# Shaping an antibody against a winged helix-turn-helix regulator

A polar protein surface poses a hard chemical problem, because every group that a binder buries must give up favorable contacts with water. The site studied here, on a bacterial winged helix-turn-helix transcriptional regulator, mixed charged and hydroxyl-bearing side chains with exposed backbone and a few hydrophobic residues.

Target sequence: MGIDHESSTPLYVQLAALLRAQIEDGTITKRLPSVKTLSQEHGVSHITAERALTTLKDAGLITPVIGKGYYVAGT

Starting antibody Fv: VH: EVQLQESGPGLVQPSQSLSITCTVSGFSSPYIAAHWVRQSPGKGLEWLGVIHIDGPTEYNAAFISRLSISKDNSKSQVFFKMNSLQTNDTAIYFCVRNEIGGRYYAYWGQGTLVTVSA VL: DVLMTQTPLSLPVSLGDQASISCRSSQTLLDSDGIINLEWYLQKPGQSPKLLIYKASNRFSGVPDRFSGSGSGTDFTLKISRVEAADLGVYYCFQSQQTPYTFGGGTKLEIK

Predicted complex (target, then binder):
């Protein structure tokens, strides 16, 4: 249920998994939360938030749109 | 019930360093994060900086040259150090925490008064 | 830095009055996610600030519905429909749009 701070799994991996689950269950359909929103809502640095988004991008699940942020791929 | 408790020196002489320990309890997570805020008659409430749960810090640029925030997750403690104190650094210092999933400071310590006097 | 300007500095009232407190920011507090990064805190004498309103208009848990927040962009208002003795103290607006995060100078709500 969200980020498990007691897990040995890196926080950026857990955050990426949370966001992937939200894409899959329809909570996120188009635009992903910004780095700022992810950082503030999860208490992580911008570094961890950016790494989570990059992980999803590298997996082909989201696409950057210049000036607008990240979007679910195929939207 | 989440609690934050500051422990500081009370009195500091000019040019000396300030060290404050924030002890956090009532969270289930071993990873500790805190923001620091002070309140003084001259400047009111000022945000000083943060240490994030993943470790990195962010400082108010006005203080970055003399401020250091660190933590020990195993002790549930956050450490605030500020160098080169002057009399206008006299203030109540708070450690504060936002609620997970929120962007607001739901949890404030009671504050510790630090007086900078010769 | 984002400058937060509160008016009035002091607001004398009688119990049961409506009170209205203004906060203006030097830059927009609306972010790219459509979130307004403006909060209101009440500090009673000898206490730490307590959260009242987040995201400009959302009441924090346990805050009575006589408190309401409004505004967007750079102009924000906190209203108290019927002031009670427990409402006396200093009200601060606060922005978390960008670092350094900043507070307004405060508005003291006090009895006439």
């Amino acid at each position: 249920m969200g980020i498990d701070h007691e897990s040995s799994t890196p926080l950026y991996v857990q955050l990426a998994a949370l966001l992937r689950a939200q894409i899959e269950d329809g909570t996120i359909t188009k635009r992903l939360p910004s780095v700022k929103t992810l950082s503030q809502e999860h208490g992580v640095s911008h570094i961890t938030a950016e790494r989570a988004l990059t992980t999803l991008k590298d997996a082909g699940l989201i696409t950057p749109v210049i000036g607008k942020g990240y979007y679910v791929a195929g939207t | 019930e989440v609690q934050l408790q500051e422990s500081g020196p009370g009195l500091v002489q000019p040019s000396q360093s300030l060290s404050i320990t924030c002890t956090v309890s009532g969270f289930s997570s071993p990873y500790i994060a805190a923001h620091w805020v002070r309140q003084s008659p001259g400047k009111g409430l000022e945000w000083l900086g943060v240490i994030h749960i993943d470790g990195p810090t962010e400082y108010n640029a006005a203080f970055i040259s003399r401020l250091s925030i660190s933590k020990d997750n195993s002790k549930s403690q956050v450490f605030f150090k500020m160098n080169s104190l002057q009399t206008n650094d006299t203030a109540i210092y708070f450690c504060v925490r936002n609620e997970i999933g929120g962007r607001y400071y739901a949890y404030w310590g009671q504050g510790t008064l630090v007086t900078v006097s010769a | 830095d984002v400058l937060m300007t509160q008016t009035p500095l002091s607001l004398p009232v009688s119990l049961g009055d409506q009170a209205s407190i203004s906060c203006r920011s030097s830059q927009t507090l609306l972010d790219s996610d459509g979130i307004i990064n403006l909060e209101w805190y009440l500090q009673k004498p000898g206490q730490s600030p307590k959260l009242l309103i987040y995201k400009a208009s959302n009441r924090f848990s346990g805050v009575p519905d006589r408190f309401s927040g409004s505004g967007s962009g750079t102009d924000f208002t906190l209203k108290i429909s019927r002031v009670e003795a427990a409402d006396l103290g200093v009200y601060y607006c606060f922005q978390s749009q960008q670092t350094p995060y900043t507070f307004g100078g405060g508005t003291k709500l006090e009895i006439k």

Interface scores from computation, rather than experiments, supplied every effect described here, and the structures were likewise modelled. Numbering is sequential along each chain. Antibody residues are marked HC (heavy chain) or LC (light chain), and unmarked residues belong to the target. Each design was built on and compared with the incumbent, the best design up to that point.

## The N-terminal segment and the helix around Gln40

The first design made the substitution HC S29G, removing a CDR-H1 side chain that lay against His5. It scored level with the starting antibody, which remained the incumbent. The glycine only grazed His5 and Glu6, suggesting that the serine had contributed little.

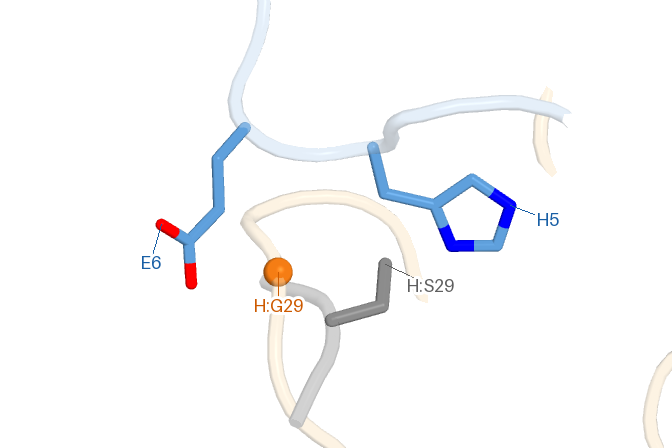
HC S29G beside His5 and Glu6, with the old side chain gray, the new one orange and target residues blue. Only one of the repeated predictions is pictured each time, with dashes for its possible hydrogen bonds; only those that persist from model to model count as bonds in the text.

Next came HC S28Y, G102A and R103Y with LC S96L. HC Ser28 and HC Gly102 hardly reached the target, while the LC Ser96 backbone hydrogen-bonded to Gln40. HC Arg103 bonded to Thr37 and Gln40 and formed a salt bridge with Glu41, although it lay near the like charge of Lys36. The modelled interaction got weaker. HC Tyr103 rested on Thr37 and Gln40 without the polar bonds, HC Tyr28 found no lasting contact, and LC Leu96 kept the backbone bond. The lost arginine bonds may have mattered, but no substitution was isolated.

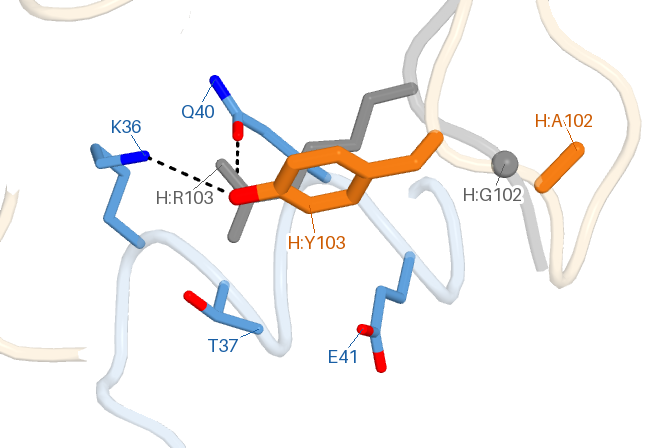
HC R103Y and G102A with Lys36, Thr37, Gln40 and Glu41.

Another design combined HC P30R, I53Y and D54Q with LC S96Q, again replacing the serine by Gln40. HC Pro30 touched His5 and Glu6. HC Ile53 nestled among His5, Leu11, Gly43 and Val44, bonding backbone to backbone with Gly43, while HC Asp54 hydrogen-bonded to Ser45 and Thr48. This set was predicted to impair binding severely. No reliable binding geometry emerged, perhaps because larger side chains crowded the closely fitted CDR-H2 loop.

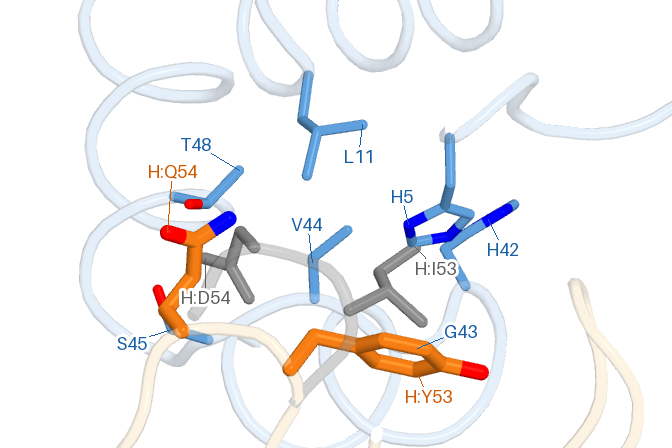
HC D54Q and I53Y near His5, Leu11, Gly43, Val44, Ser45 and Thr48.

LC Y101E replaced a CDR-L3 tyrosine that hydrogen-bonded to Gln40. The design scored far below the incumbent. The glutamate scarcely met Gln40, and HC Ile53 lost touch with Leu11 and Val44. Exchanging a ring for a negative charge may have disturbed how both chains sat on the target.

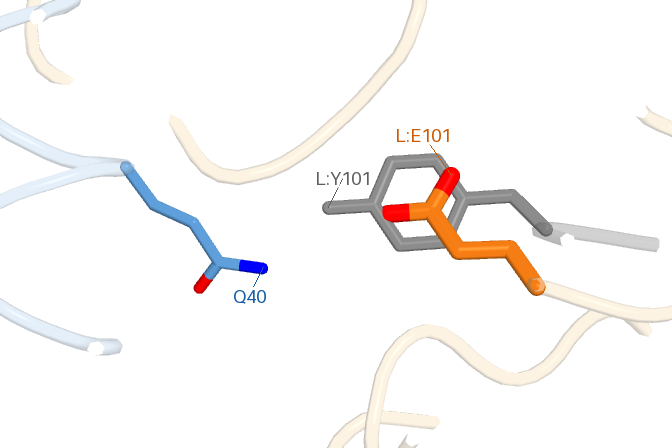
LC Y101E next to Gln40.

## The loops bearing Ser34 and Ser45

HC H52Q, I53Q and D54N were then joined with LC D33Y. HC His52 lay on Val44 and Ser45, and its two neighbors held Gly43, Ser45 and Thr48. In CDR-L1, LC Asp33 formed a salt bridge with Arg31 and hydrogen bonds with Ser34 and Thr37. Predicted binding fell steeply. The complex could not be modelled with confidence, plausibly because two polar networks had been altered at once.

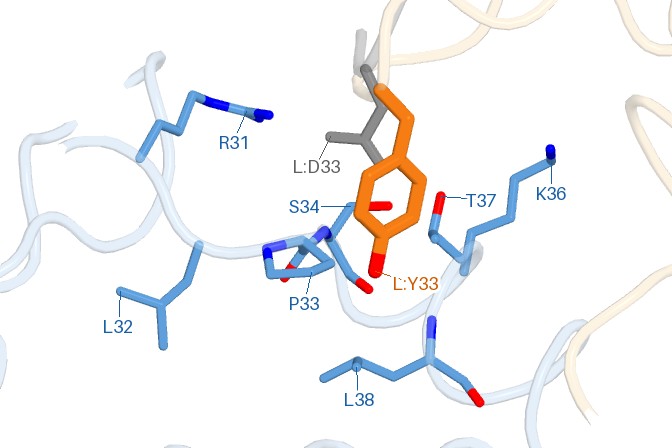
LC D33Y, laid onto the earlier design's pose, with Arg31, Pro33, Ser34 and Thr37.

HC I53V and R103K were more conservative, shortening the isoleucine by Leu11 and Val44 and keeping the positive charge by Glu41. The pair scored below the incumbent. The valine preserved the Gly43 backbone bond but no longer reached Leu11 or Val44, and the lysine made no stable contact. Either loss could have been responsible.

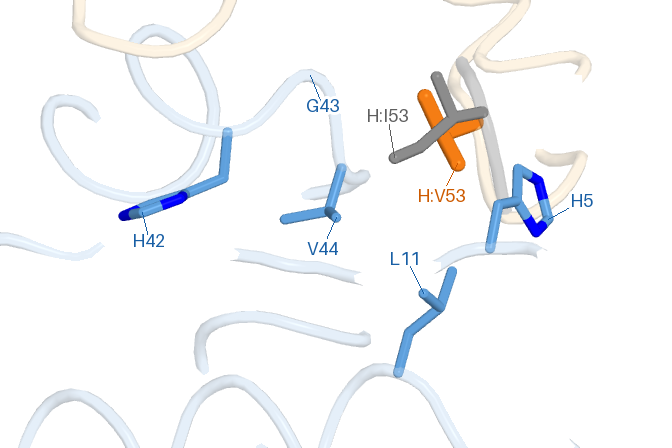
HC I53V with His5, Leu11, Gly43 and Val44.

HC H52Y exchanged the ring lying over Val44 and Ser45 for a larger one. This substitution was predicted to improve binding, and the design became the incumbent. The tyrosine touched the same residues, while HC Ile53 slipped off Val44. The contacts did not explain the gain, though a broader, less polar ring may have covered this loop better.

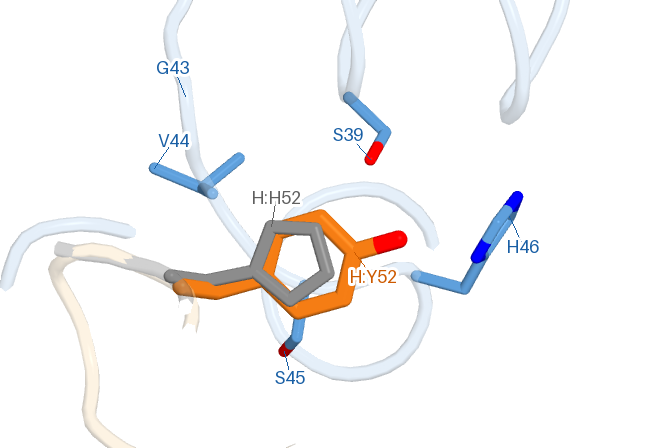
HC H52Y beside Gly43, Val44 and Ser45.

With HC Tyr52 carried forward, the next design added HC A33P, E58F and G102A with LC D33E. HC Ala33 skimmed Gly43, HC Glu58 had no persistent contact, HC Gly102 brushed Gln40 and Glu41, and LC Asp33 paired with Arg31. The modelled interaction became much weaker. HC Pro33 settled on Gly43, and LC Glu33 kept the bonds to Ser34 and Thr37 but missed the salt bridge. LC Ser96 and LC Tyr101 also released Gln40. The longer acid may have displaced the light chain, although the other substitutions could have contributed.

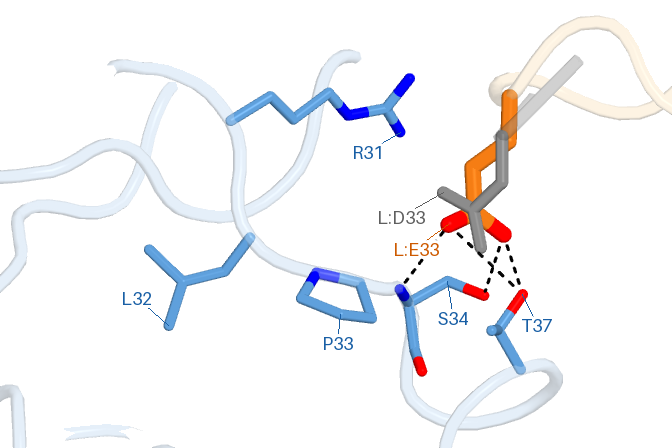
LC D33E with Arg31, Pro33, Ser34 and Thr37.

HC D54K reversed the charge of the residue bonded to the Ser45 backbone and the Ser45 and Thr48 side chains. It scored far below the incumbent, and no dependable model of the complex resulted. A short carboxylate can accept hydrogen bonds from backbone amides and hydroxyls, whereas a lysine side chain only donates them. That mismatch probably dismantled the network.

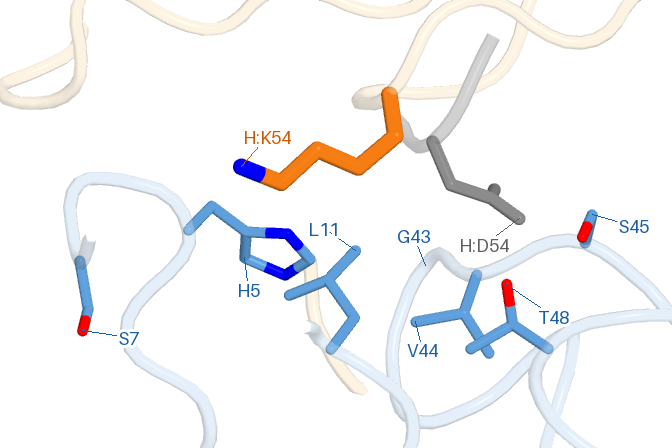
HC D54K near Gly43, Val44, Ser45 and Thr48.

## Around Gln40 and Val44

HC Y31W, Y52A and R103H were combined with LC I35V. The old residues lay, respectively, on His5, over Val44 and Ser45, along Thr37, Gln40 and Glu41, and at the fringe of Thr37 and Glu41. The combination was predicted to impair binding. HC Trp31 extended to Asp4, HC His103 held only Gln40, and LC Val35 stayed peripheral. HC Ala52 still touched Val44 and Ser45, but its smaller surface may have accounted for part of the decline.

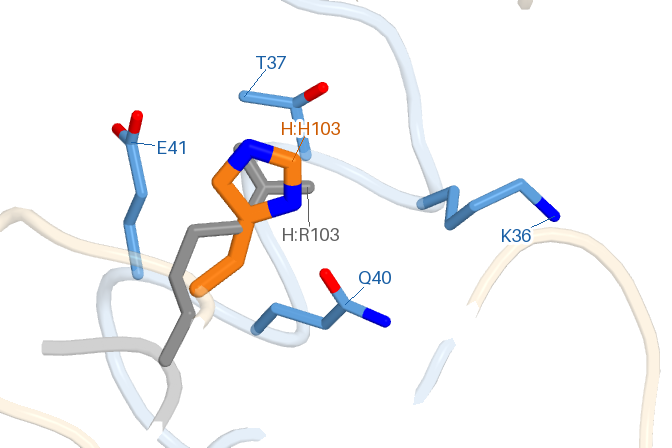
HC R103H with Lys36, Thr37, Gln40 and Glu41.

LC Y101H returned to the tyrosine bonded to Gln40. Predicted binding was essentially unchanged, and the incumbent stayed. Like the earlier glutamate, histidine lost the bond and made only glancing contact. Their different outcomes suggested that keeping a ring, or avoiding negative charge, mattered more than the bond itself.

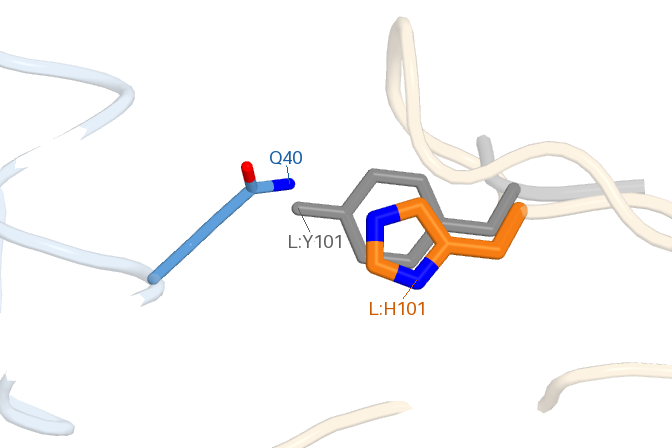
LC Y101H next to Gln40.

HC Y52R and P56L replaced the ring over Val44 and Ser45 and a proline resting on Ser45. The modelled interaction weakened sharply. The arginine retained the tyrosine's partners and the leucine gained Ile47, but LC Tyr101 lost its bond to Gln40. The contacts gave no clear explanation, though burying an unpaired positive charge could have been costly.

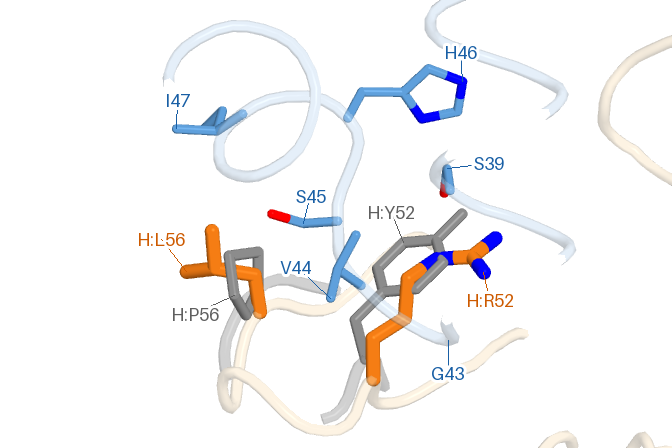
HC Y52R and P56L with Val44, Ser45 and Ile47.

HC Y52P changed that same ring over Val44 and Ser45 on its own. This design fell far below the incumbent. The proline made only faint contact with Gly43, HC Asp54 and HC Pro56 stopped packing against Ser45, and LC Asn37 lost its bond to Lys36. Proline probably both uncovered the target loop and distorted CDR-H2.

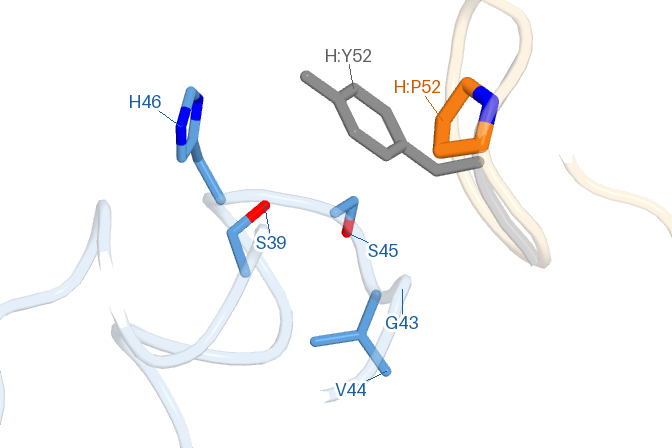
HC Y52P beside Gly43, Val44 and Ser45.

## CDR-H3 and the flanking loops

HC G101D and G102D came with LC D33F and S96N. The HC Gly101 backbone bonded to Glu41, with HC Gly102 alongside, while LC Asp33 held Arg31, Ser34 and Thr37 and LC Ser96 met Gln40. A large loss of binding was predicted. No convincing arrangement of the complex was found. Placing acids beside Glu41 and stripping the LC Asp33 carboxylate were both plausible causes.

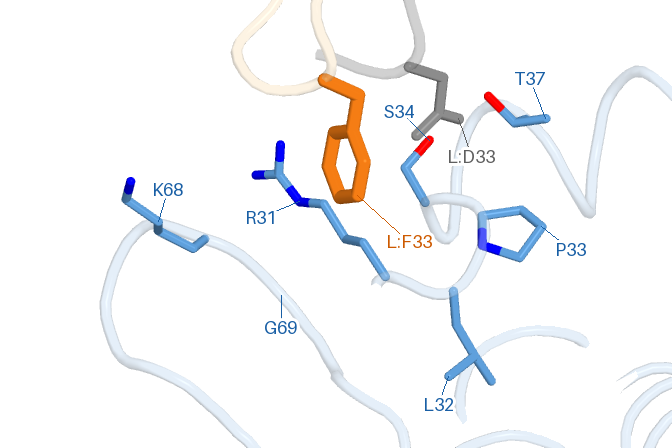
LC D33F with Arg31, Pro33, Ser34 and Thr37.

HC P30T and R103I replaced the proline against Glu6 and the arginine that bonded to Thr37 and Gln40 near Lys36. The design scored above the incumbent and took its place. The HC Thr30 backbone bonded to His5, whereas HC Ile103 had no lasting target contact and LC Asn37 let go of Lys36. The arginine's bonds were evidently dispensable in this setting. Relief of repulsion from Lys36 could not be the whole account, since tyrosine and histidine had also removed that charge, albeit with other substitutions. The threonine may have supplied the gain.

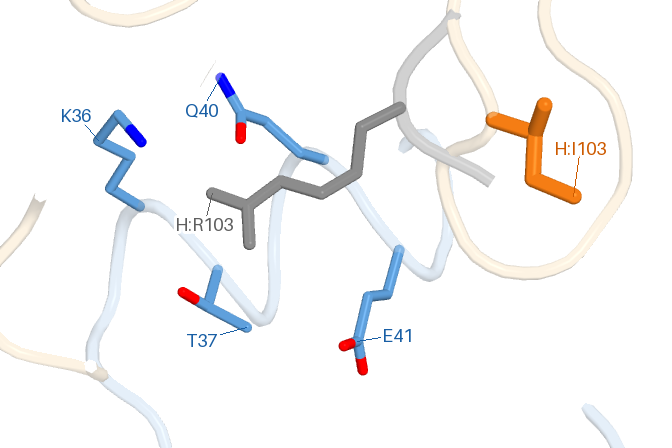
HC R103I with Lys36, Thr37, Gln40 and Glu41.

On that new incumbent, HC P56E replaced the proline on Ser45, and LC D31N neutralized an aspartate paired with Lys36. The modelled interaction got far weaker. HC Glu56 touched Ser45 and Ile47, while LC Asn31 bonded to Thr37 instead of Lys36, and LC Ser32 lost a hydrogen bond to Arg31. The broken salt bridge was a likely cause.

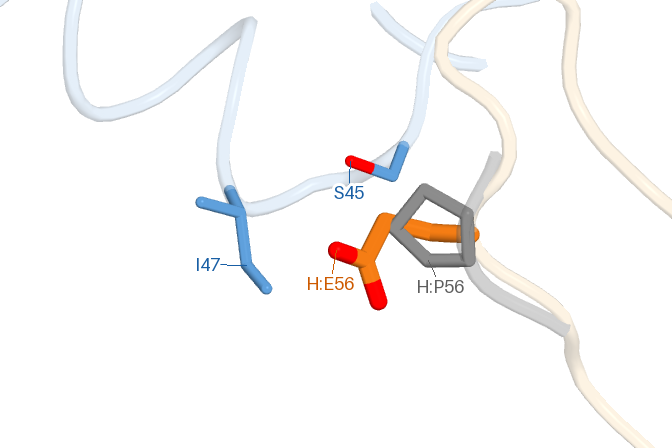
HC P56E with Ser45 and Ile47, in the design containing LC D31N.

HC P56E, at the Ser45 contact, was then combined with HC I32G, HC I100L and LC Q97L. Neither isoleucine touched the target consistently, and the glutamine only skirted Lys36. This time the modelled interaction got stronger, and all four substitutions entered the incumbent. HC Glu56 again reached Ile47, while the other new residues stayed peripheral. HC Ile53 regained Leu11, LC Asp31 packed against Lys36, and LC Asn37 bonded to it again. The gain may have been indirect and could not be assigned to one substitution, but it cast further suspicion on LC D31N in the preceding design.

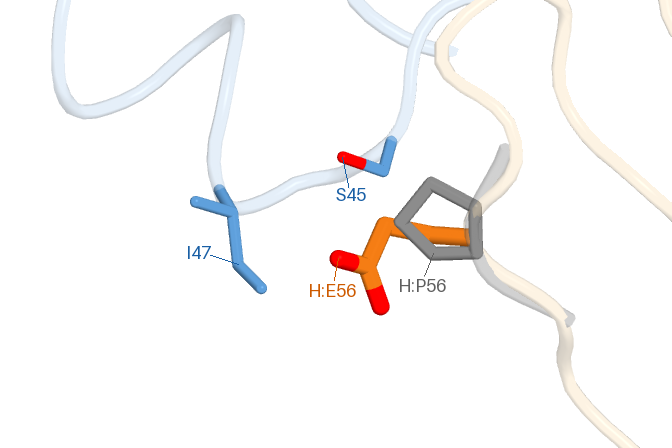
HC P56E with Ser45 and Ile47, in the design containing HC I32G, HC I100L and LC Q97L.

LC D33W put a large aromatic group in place of the aspartate bonded to Arg31, Ser34 and Thr37. It was predicted to impair binding greatly. The tryptophan spread across Arg31, Pro33, Ser34, Lys68 and Gly69 and bonded to the Leu32 backbone. However, the aspartate's polar bonds vanished, as did the salt bridge between LC Asp31 and Lys36. Broader packing apparently could not replace well-placed charges.

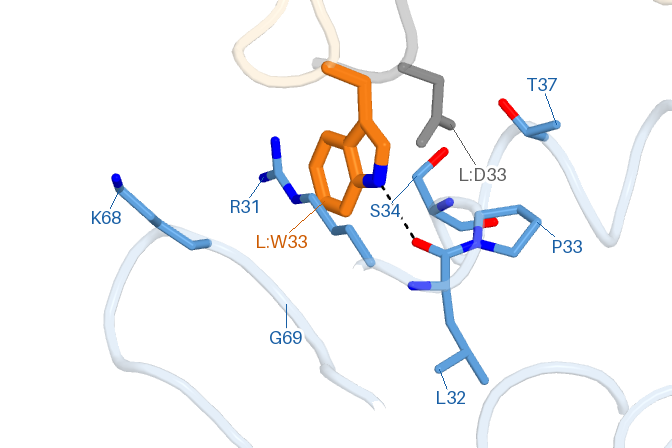
LC D33W with Arg31, Leu32, Pro33, Ser34, Thr37, Lys68 and Gly69.

## The assembled interface

The best design carried HC P30T, I32G, H52Y, P56E, I100L and R103I with LC Q97L. It scored far above the starting antibody, and its interface was modelled with confidence.

Its sequences: VH: EVQLQESGPGLVQPSQSLSITCTVSGFSSTYGAAHWVRQSPGKGLEWLGVIYIDGETEYNAAFISRLSISKDNSKSQVFFKMNSLQTNDTAIYFCVRNELGGIYYAYWGQGTLVTVSA VL: DVLMTQTPLSLPVSLGDQASISCRSSQTLLDSDGIINLEWYLQKPGQSPKLLIYKASNRFSGVPDRFSGSGSGTDFTLKISRVEAADLGVYYCFQSLQTPYTFGGGTKLEIK

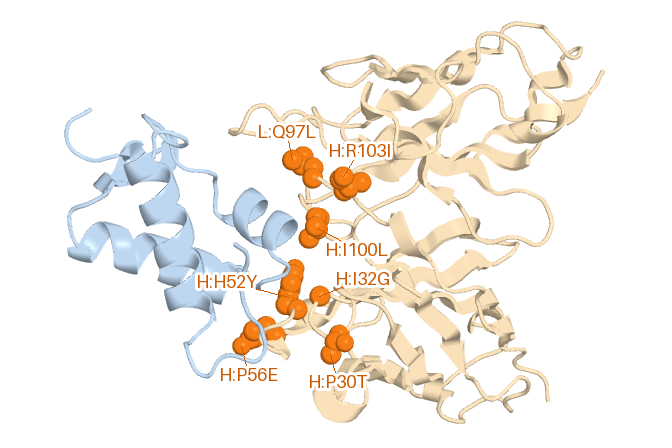
The whole final complex, with the target pale blue, the antibody pale orange and side chains that differ from the start as orange spheres.

The predictions favored short acids at two polar anchors, HC Asp54 against Ser45 and Thr48, and LC Asp33 against Arg31, Ser34 and Thr37. Every design that replaced either scored far lower, although only lysine at the first and tryptophan at the second were tested alone. With less direct evidence, they also favored LC Asp31 opposite Lys36.

Beside the heavy-chain anchor, the models preferred a tyrosine at HC 52 to cover Gly43, Val44 and Ser45, and retained an isoleucine at HC 53 reaching His5 and Leu11. Gln40 was held by the LC Ser96 backbone and HC Tyr104. Nearby, LC 101 accepted tyrosine or histidine, and HC 103 did not always need a direct contact.

The substitutions to avoid, according to these predictions, were proline at HC 52, glutamate at LC 101, and any that traded the anchoring carboxylates for bulk or positive charge.